# A nanobody against the helices of DA05R1

The starting design was a nanobody of 118 residues, for which the modelling found no dependable way to sit on its target, the designed protein DA05R1.

The target: ADENIAKFEKAYKKAEELNQGELMGRALYNIGLEKNKMGKAREAAEYFFRAAIVFYKEHDTDGLRRAAKSLKEAITAIPEEEGRKEAKEMAKKAEEWLQAEQNN

The starting nanobody: QVQLVESGGGLVRPGGSLRLSCAASGSLSNYWSAGWYRQAPGKQRELVARILFYDITVYADSVKGRFTISRDNAKNAVYLQMNSLKPEDTAVYYCNAESMVSPGLNYWGQGTQVTVSS

This is the structural model for those sequences.
Amino acid sequence: ADENIAKFEKAYKKAEELNQGELMGRALYNIGLEKNKMGKAREAAEYFFRAAIVFYKEHDTDGLRRAAKSLKEAITAIPEEEGRKEAKEMAKKAEEWLQAEQNN
Amino acid sequence: QVQLVESGGGLVRPGGSLRLSCAASGSLSNYWSAGWYRQAPGKQRELVARILFYDITVYADSVKGRFTISRDNAKNAVYLQMNSLKPEDTAVYYCNAESMVSPGLNYWGQGTQVTVSS
Repeated sequence: ADENIAKFEKAYKKAEELNQGELMGRALYNIGLEKNKMGKAREAAEYFFRAAIVFYKEHDTDGLRRAAKSLKEAITAIPEEEGRKEAKEMAKKAEEWLQAEQNN
Repeated sequence: QVQLVESGGGLVRPGGSLRLSCAASGSLSNYWSAGWYRQAPGKQRELVARILFYDITVYADSVKGRFTISRDNAKNAVYLQMNSLKPEDTAVYYCNAESMVSPGLNYWGQGTQVTVSS
């Protein structure tokens, strides 16, 4: 898991250097998946939200939909003392972005 | 990789206001989160306010309605407007930034003292 995260971090940095926003979003999303496998639900949610930010900027509606869904699914595994309310606010924002993209 | 420098702290009476500034040595637009934490003597550092991408803000319950965080990406600065200050707001205030990709990596300023006292 840590080795996969390092690979995705490298992929993100290279995509950023080449201005390839879709790949940046996919790298962040994949880090979120790895954090979920490690049982780190709060960190996973934050990476899904970071991916949603990138996908929204790129108007990648499919990516945004996937990130928003994964973020919402991660929330139930977040202990209340680890910022579940903050994660819910992130999920609400990502859903708002998704609806905006679908209505255009 | 980014250096953060706080300013604007000082001594103020209860009910007063202060505006903290955090100047960054690099572009804050590369950081998904920037914010303010504080630490009173003998206590753990605690979150005060965060500003995320698209200006989503998060506040500690104890400061909601009194403090406002903002960001100016053109000036690479983050601000904390503190109104209706109380003695329990007395602490060293630290600026913080977190990168988009490096998990858990936070950059911290050196802190600025805020003292609220009669």

All structures here were computed, and each effect on binding was judged from a predicted interface rather than measured. Residues are numbered sequentially along each chain, not by an antibody scheme. Every variant was built on the best design so far and compared with it.

## The CDR2 loop

We begin in the binder's CDR2, where the thing to know about F53->L is that it strengthened the predicted interaction. With phenylalanine there had been no settled pose; now L53 rested against the target's I53. Two aliphatic side chains pair naturally, and the smaller leucine may have been easier to accommodate. This became the best design so far.

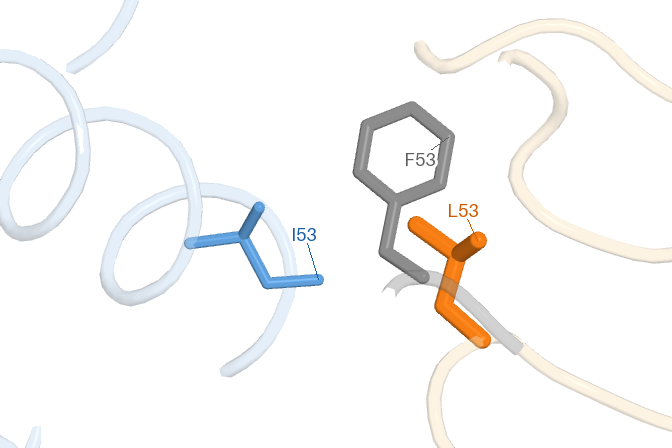
F53->L beside target I53, with the old side chain gray, the new one orange and target residues blue. The close-ups each come from a single predicted structure, whose polar contacts are dashed; the discussion ignores those that don't recur across predictions.

Predicted affinity following R50->H, also in CDR2, turned out far lower. The binder's arginine had formed a salt bridge with target E46, despite lying near the target's positive R42 and R50. Histidine, shorter and mostly uncharged, probably could not maintain that bridge, and the pose became uncertain. Arginine stayed.

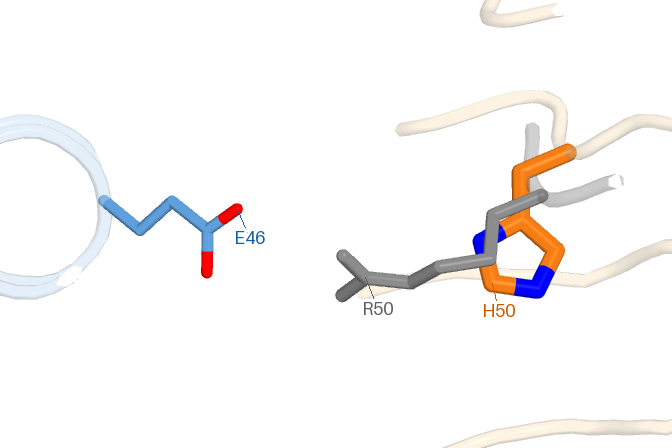
R50->H near target E46.

Modelled binding after Y54->W was weaker. This CDR2 tyrosine had lain against target I53 and W97, whereas tryptophan gave no reliable pose. The larger ring may not have suited the space, and tyrosine was retained.

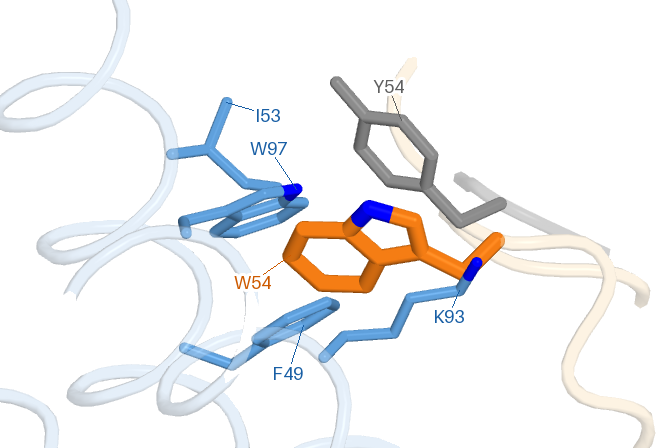
Y54->W laid onto the earlier pose, with target F49, I53, K93 and W97.

## Binder position 32 and the CDR2 side chains

In CDR1, W32->F greatly strengthened the predicted interaction. Both rings touched target E46, F49, R50 and I53, so the contacts at this position do not explain the gain. Perhaps the smaller ring let the binder seat more comfortably, since its V101 now also reached target L28. This became the best design so far.

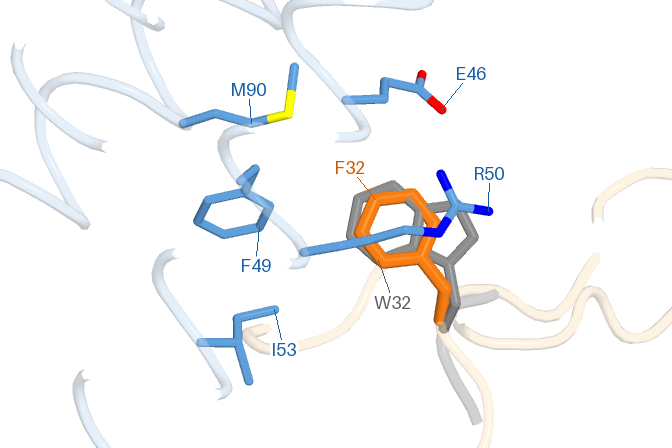
W32->F among target E46, F49, R50, I53 and M90.

Affinity following I56->H + P103->Y, in CDR2 and CDR3, was predicted to be far lower. The isoleucine had nestled against target F49, E89 and M90, while histidine only grazed E86. Proline had brushed target E9 and Y47, and tyrosine brushed E16 instead. The pose shifted: binder Y54 gained target F49 and K93, but binder F32 and R50 both lost target E46. Neither replacement can be blamed alone, and neither was kept.

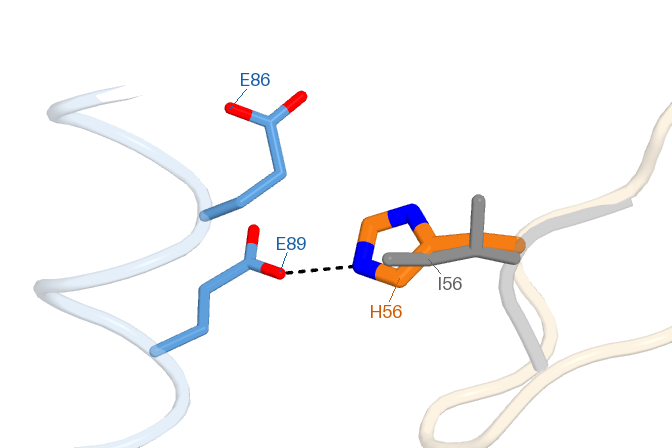
I56->H near target E86 and E89, with the old binder laid onto the new pose.

Computed binding after Y54->N was much weaker. Asparagine still met target I53 but no longer W97, suggesting that a short amide could not stand in for the ring. Binder M100 gained target Y12, but binder I56 lost target F49 and binder V58 lost target E86. Tyrosine stayed.

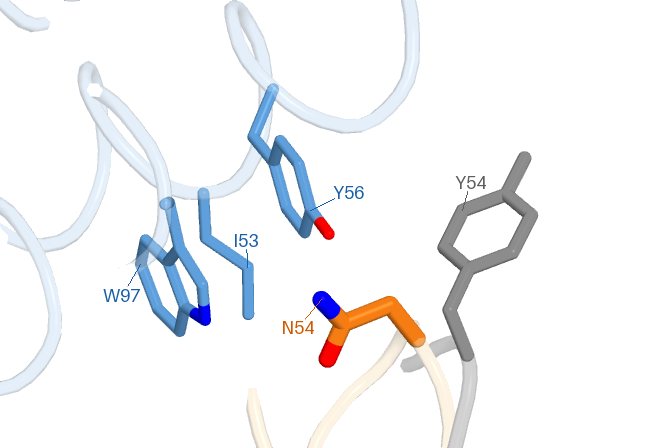
Y54->N with target I53, Y56 and W97, the old binder laid onto the new pose.

What about Y54->M? It sharply weakened the predicted interaction and was dropped. Tyrosine's contacts with target I53 and W97 gave way to an uncertain pose, so a flexible hydrophobic chain apparently was not enough.

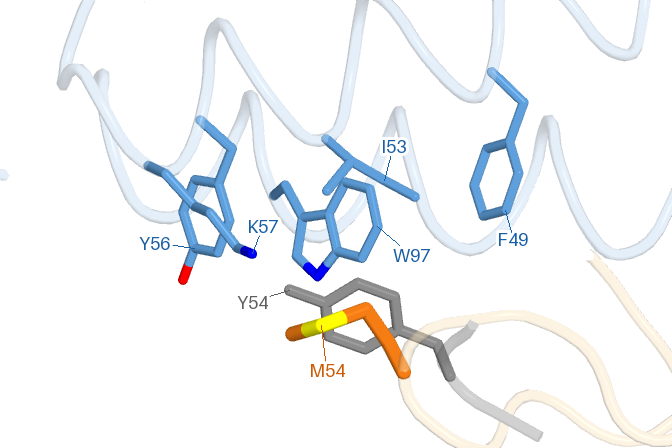
Y54->M near target F49, I53, Y56, K57 and W97.

Predicted affinity following F32->I came out far lower. Where phenylalanine had covered target E46, F49, R50 and I53, isoleucine held no consistent contact. A short, branched side chain probably could not span that patch, and phenylalanine remained.

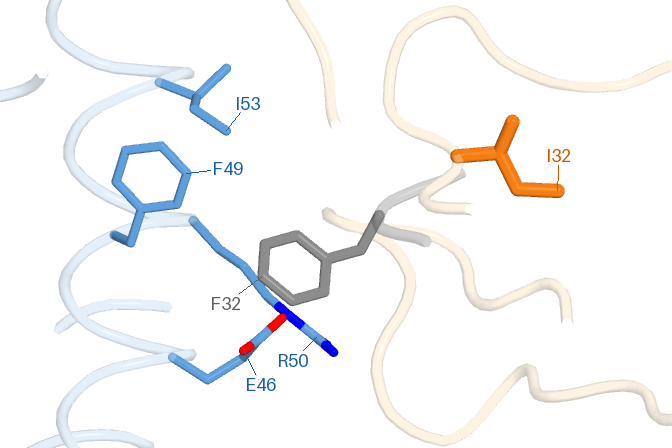
F32->I facing target E46, F49, R50 and I53.

Binding after R50->W was expected to be much weaker. Tryptophan removed the like-charge pairing with target R42, but also the salt bridge to target E46, and no dependable pose remained. The bridge seemed to outweigh the repulsion, so arginine was kept.

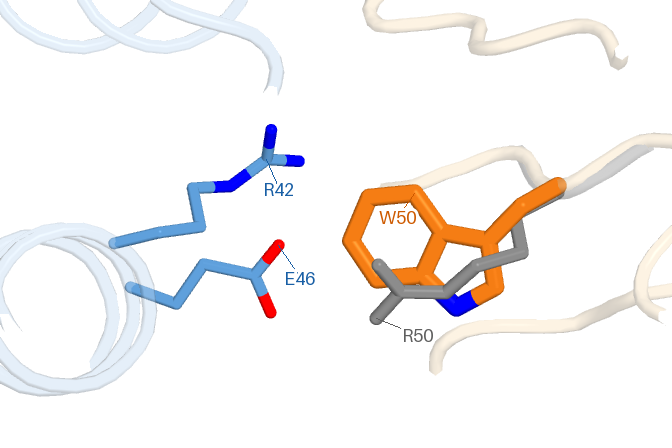
R50->W laid onto the earlier pose, with target R42 and E46.

The pair F32->I + T57->R greatly weakened the modelled interaction. Of the ring's former partners, isoleucine kept only target R50. In CDR2, threonine had grazed target E86, and arginine found no lasting partner despite that nearby acid. F32->I had been very costly alone, so this says little about T57->R. Both were discarded.

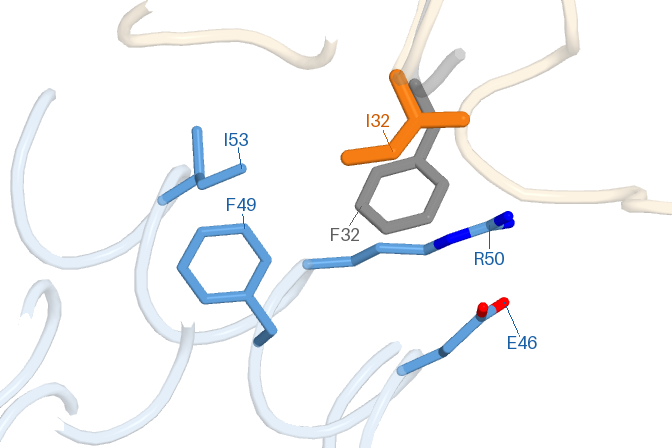
F32->I, from the paired variant, with target E46, F49, R50 and I53.

Computed affinity following F32->L was far lower. The contacts with target E46, F49, R50 and I53 gave way to an unsettled pose. With leucine and isoleucine both faring poorly, the patch appeared to favor a flat aromatic face, and phenylalanine stayed.

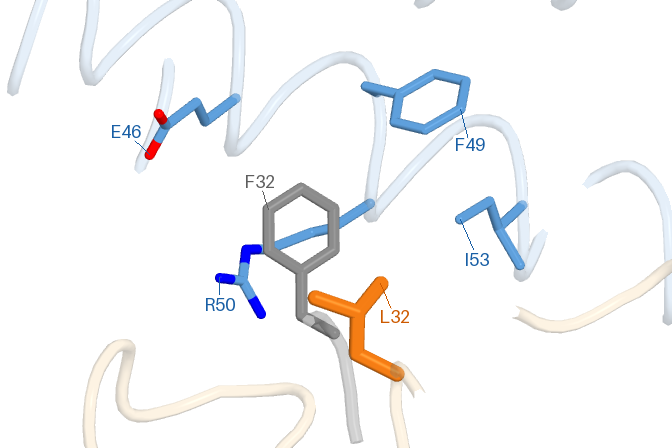
F32->L beside target E46, F49, R50 and I53.

## CDR3 and the flanks of the other loops

In CDR3, predicted binding after V101->A + P103->S was stronger. Valine had touched target E9, Y12 and L28 and made a backbone hydrogen bond to Y47; alanine kept only Y12. Serine, however, exchanged proline's glancing contacts with target E9 and Y47 for a backbone hydrogen bond to E9. Removing proline frees a backbone NH and loosens the loop, which may have helped, though neither replacement was tested alone. The pair became the best design so far.

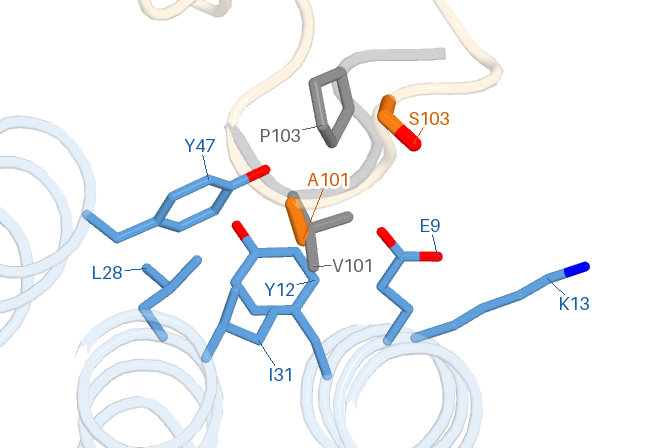
V101->A + P103->S with target E9, Y12, K13, L28, I31 and Y47.

Back in CDR2, Y54->G + V58->S weakened the predicted interaction. Glycine gave up tyrosine's hold on target I53 and only skimmed K93 and W97, while serine touched target E86 more lightly than valine had. The missing ring was a plausible cause, but this variant could not separate the two. Neither went forward.

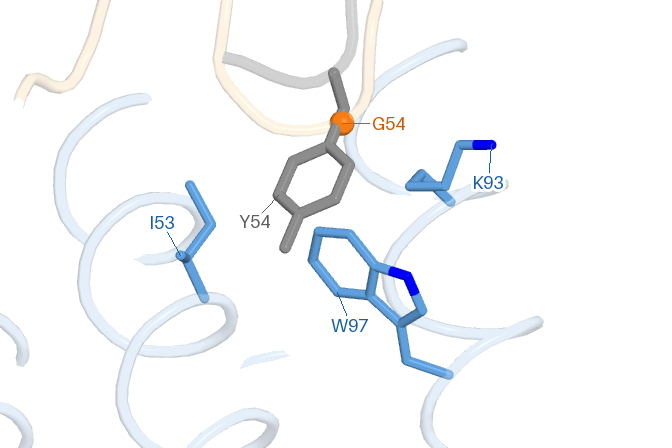
Y54->G near target I53, K93 and W97.

Modelled affinity following N30->R was essentially unchanged. Neither side chain at this CDR1 position held a steady contact, so the added charge seemingly had nothing to act on. Asparagine stayed.

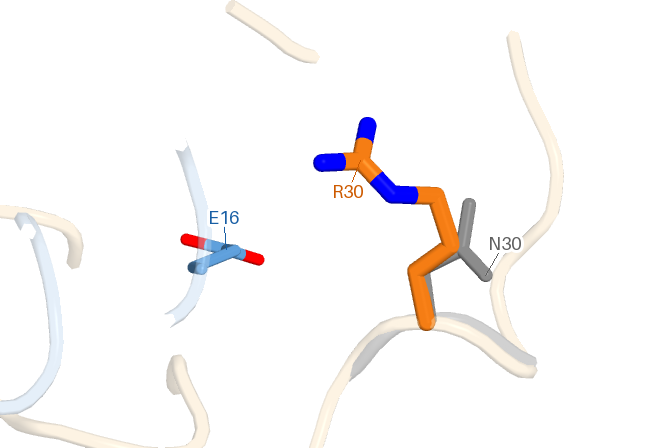
N30->R with target E16.

Binding after R50->M was predicted to be much weaker. Methionine has much of arginine's length but no charge for the salt bridge with target E46, and the pose again became uncertain. As with histidine and tryptophan, losing that bridge was the likely problem, and arginine remained.

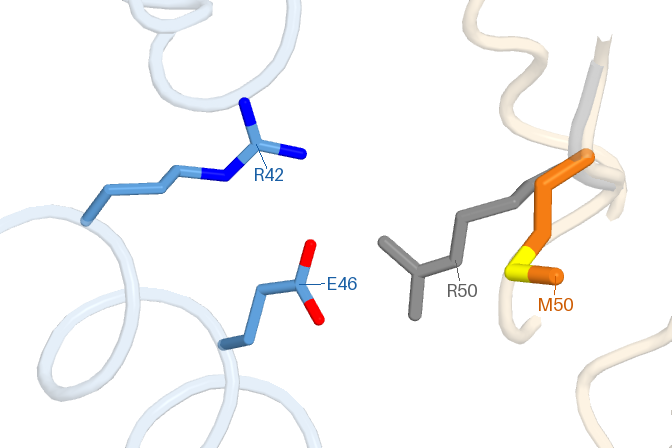
R50->M laid onto the earlier pose, with target R42 and E46.

The replacement Y54->E greatly weakened the computed interaction and was set aside. Glutamate kept no steady contact where tyrosine had met target I53 and W97. A carboxylate is a poor match for such nonpolar partners, and the variants here together suggested a need for tyrosine's particular size and shape.

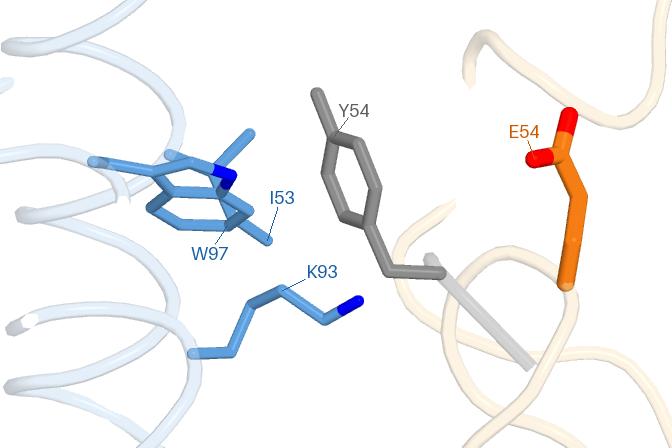
Y54->E facing target I53, K93 and W97.

Predicted affinity following S33->A, in CDR1, was about the same. Neither residue engaged the target consistently. Binder A101 gained a backbone hydrogen bond to target Y47, but without evident benefit, and serine was retained.

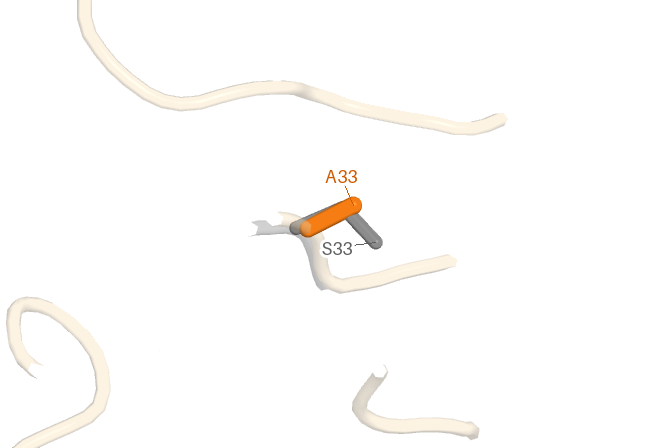
S33->A, with no target residue close enough to be drawn.

Modelled binding after L28->I + V58->S was weaker. Binder position 28, in CDR1, made no steady contact before or after. Serine lay against target E86 as valine had, and binder I56 gained that contact too. These contacts do not account for the loss, and the pair was dropped.

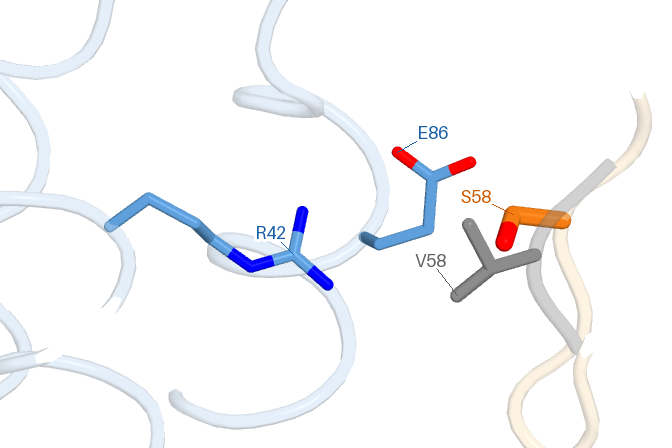
V58->S, from the paired variant, near target R42 and E86.

On its own, V58->S left the predicted interaction about where it was. Serine again preserved the contact with target E86, joined by binder I56. This pointed to Y54->G and L28->I as the likelier causes of the paired losses, although effects need not simply add. Valine stayed.

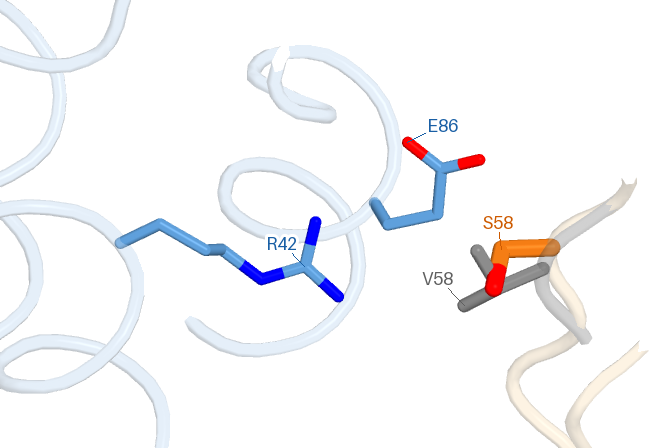
V58->S alone, beside target R42 and E86.

## What this target wants from a binder

The best design overall carried W32->F, F53->L, V101->A and P103->S. It had a confidently modelled interface and was predicted to bind far better than the start.

Its sequence: QVQLVESGGGLVRPGGSLRLSCAASGSLSNYFSAGWYRQAPGKQRELVARILLYDITVYADSVKGRFTISRDNAKNAVYLQMNSLKPEDTAVYYCNAESMASSGLNYWGQGTQVTVSS

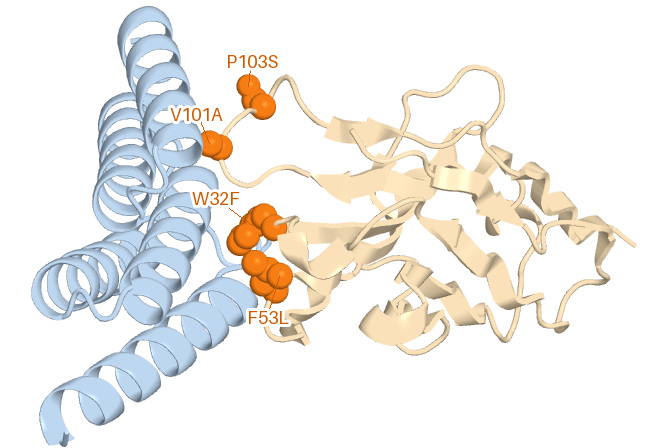
The final complex, with the target pale blue, the binder pale orange and side chains that differ from the start as orange spheres.

The predictions favored phenylalanine at binder position 32, lying across target E46, F49, R50 and I53, over both tryptophan and aliphatic side chains. In CDR2 they favored arginine at 50 for the salt bridge to target E46, leucine at 53 against target I53, and tyrosine at 54 against target I53 and W97. Binder L52 and I56 added hydrophobic contact around target M90, though neither was varied alone.

In CDR3, the favored combination was a small alanine at 101, against target Y12, and serine at 103, hydrogen bonded to target E9. Binder E98 and M100, never varied, engaged target R50 through a salt bridge and a backbone hydrogen bond respectively.

Binder positions 30, 33 and 58 tolerated the single replacements tried. What the predictions argued against was giving up the ring at 32, removing the positive charge at 50, or exchanging the tyrosine at 54 for something bulkier, smaller, more flexible or acidic.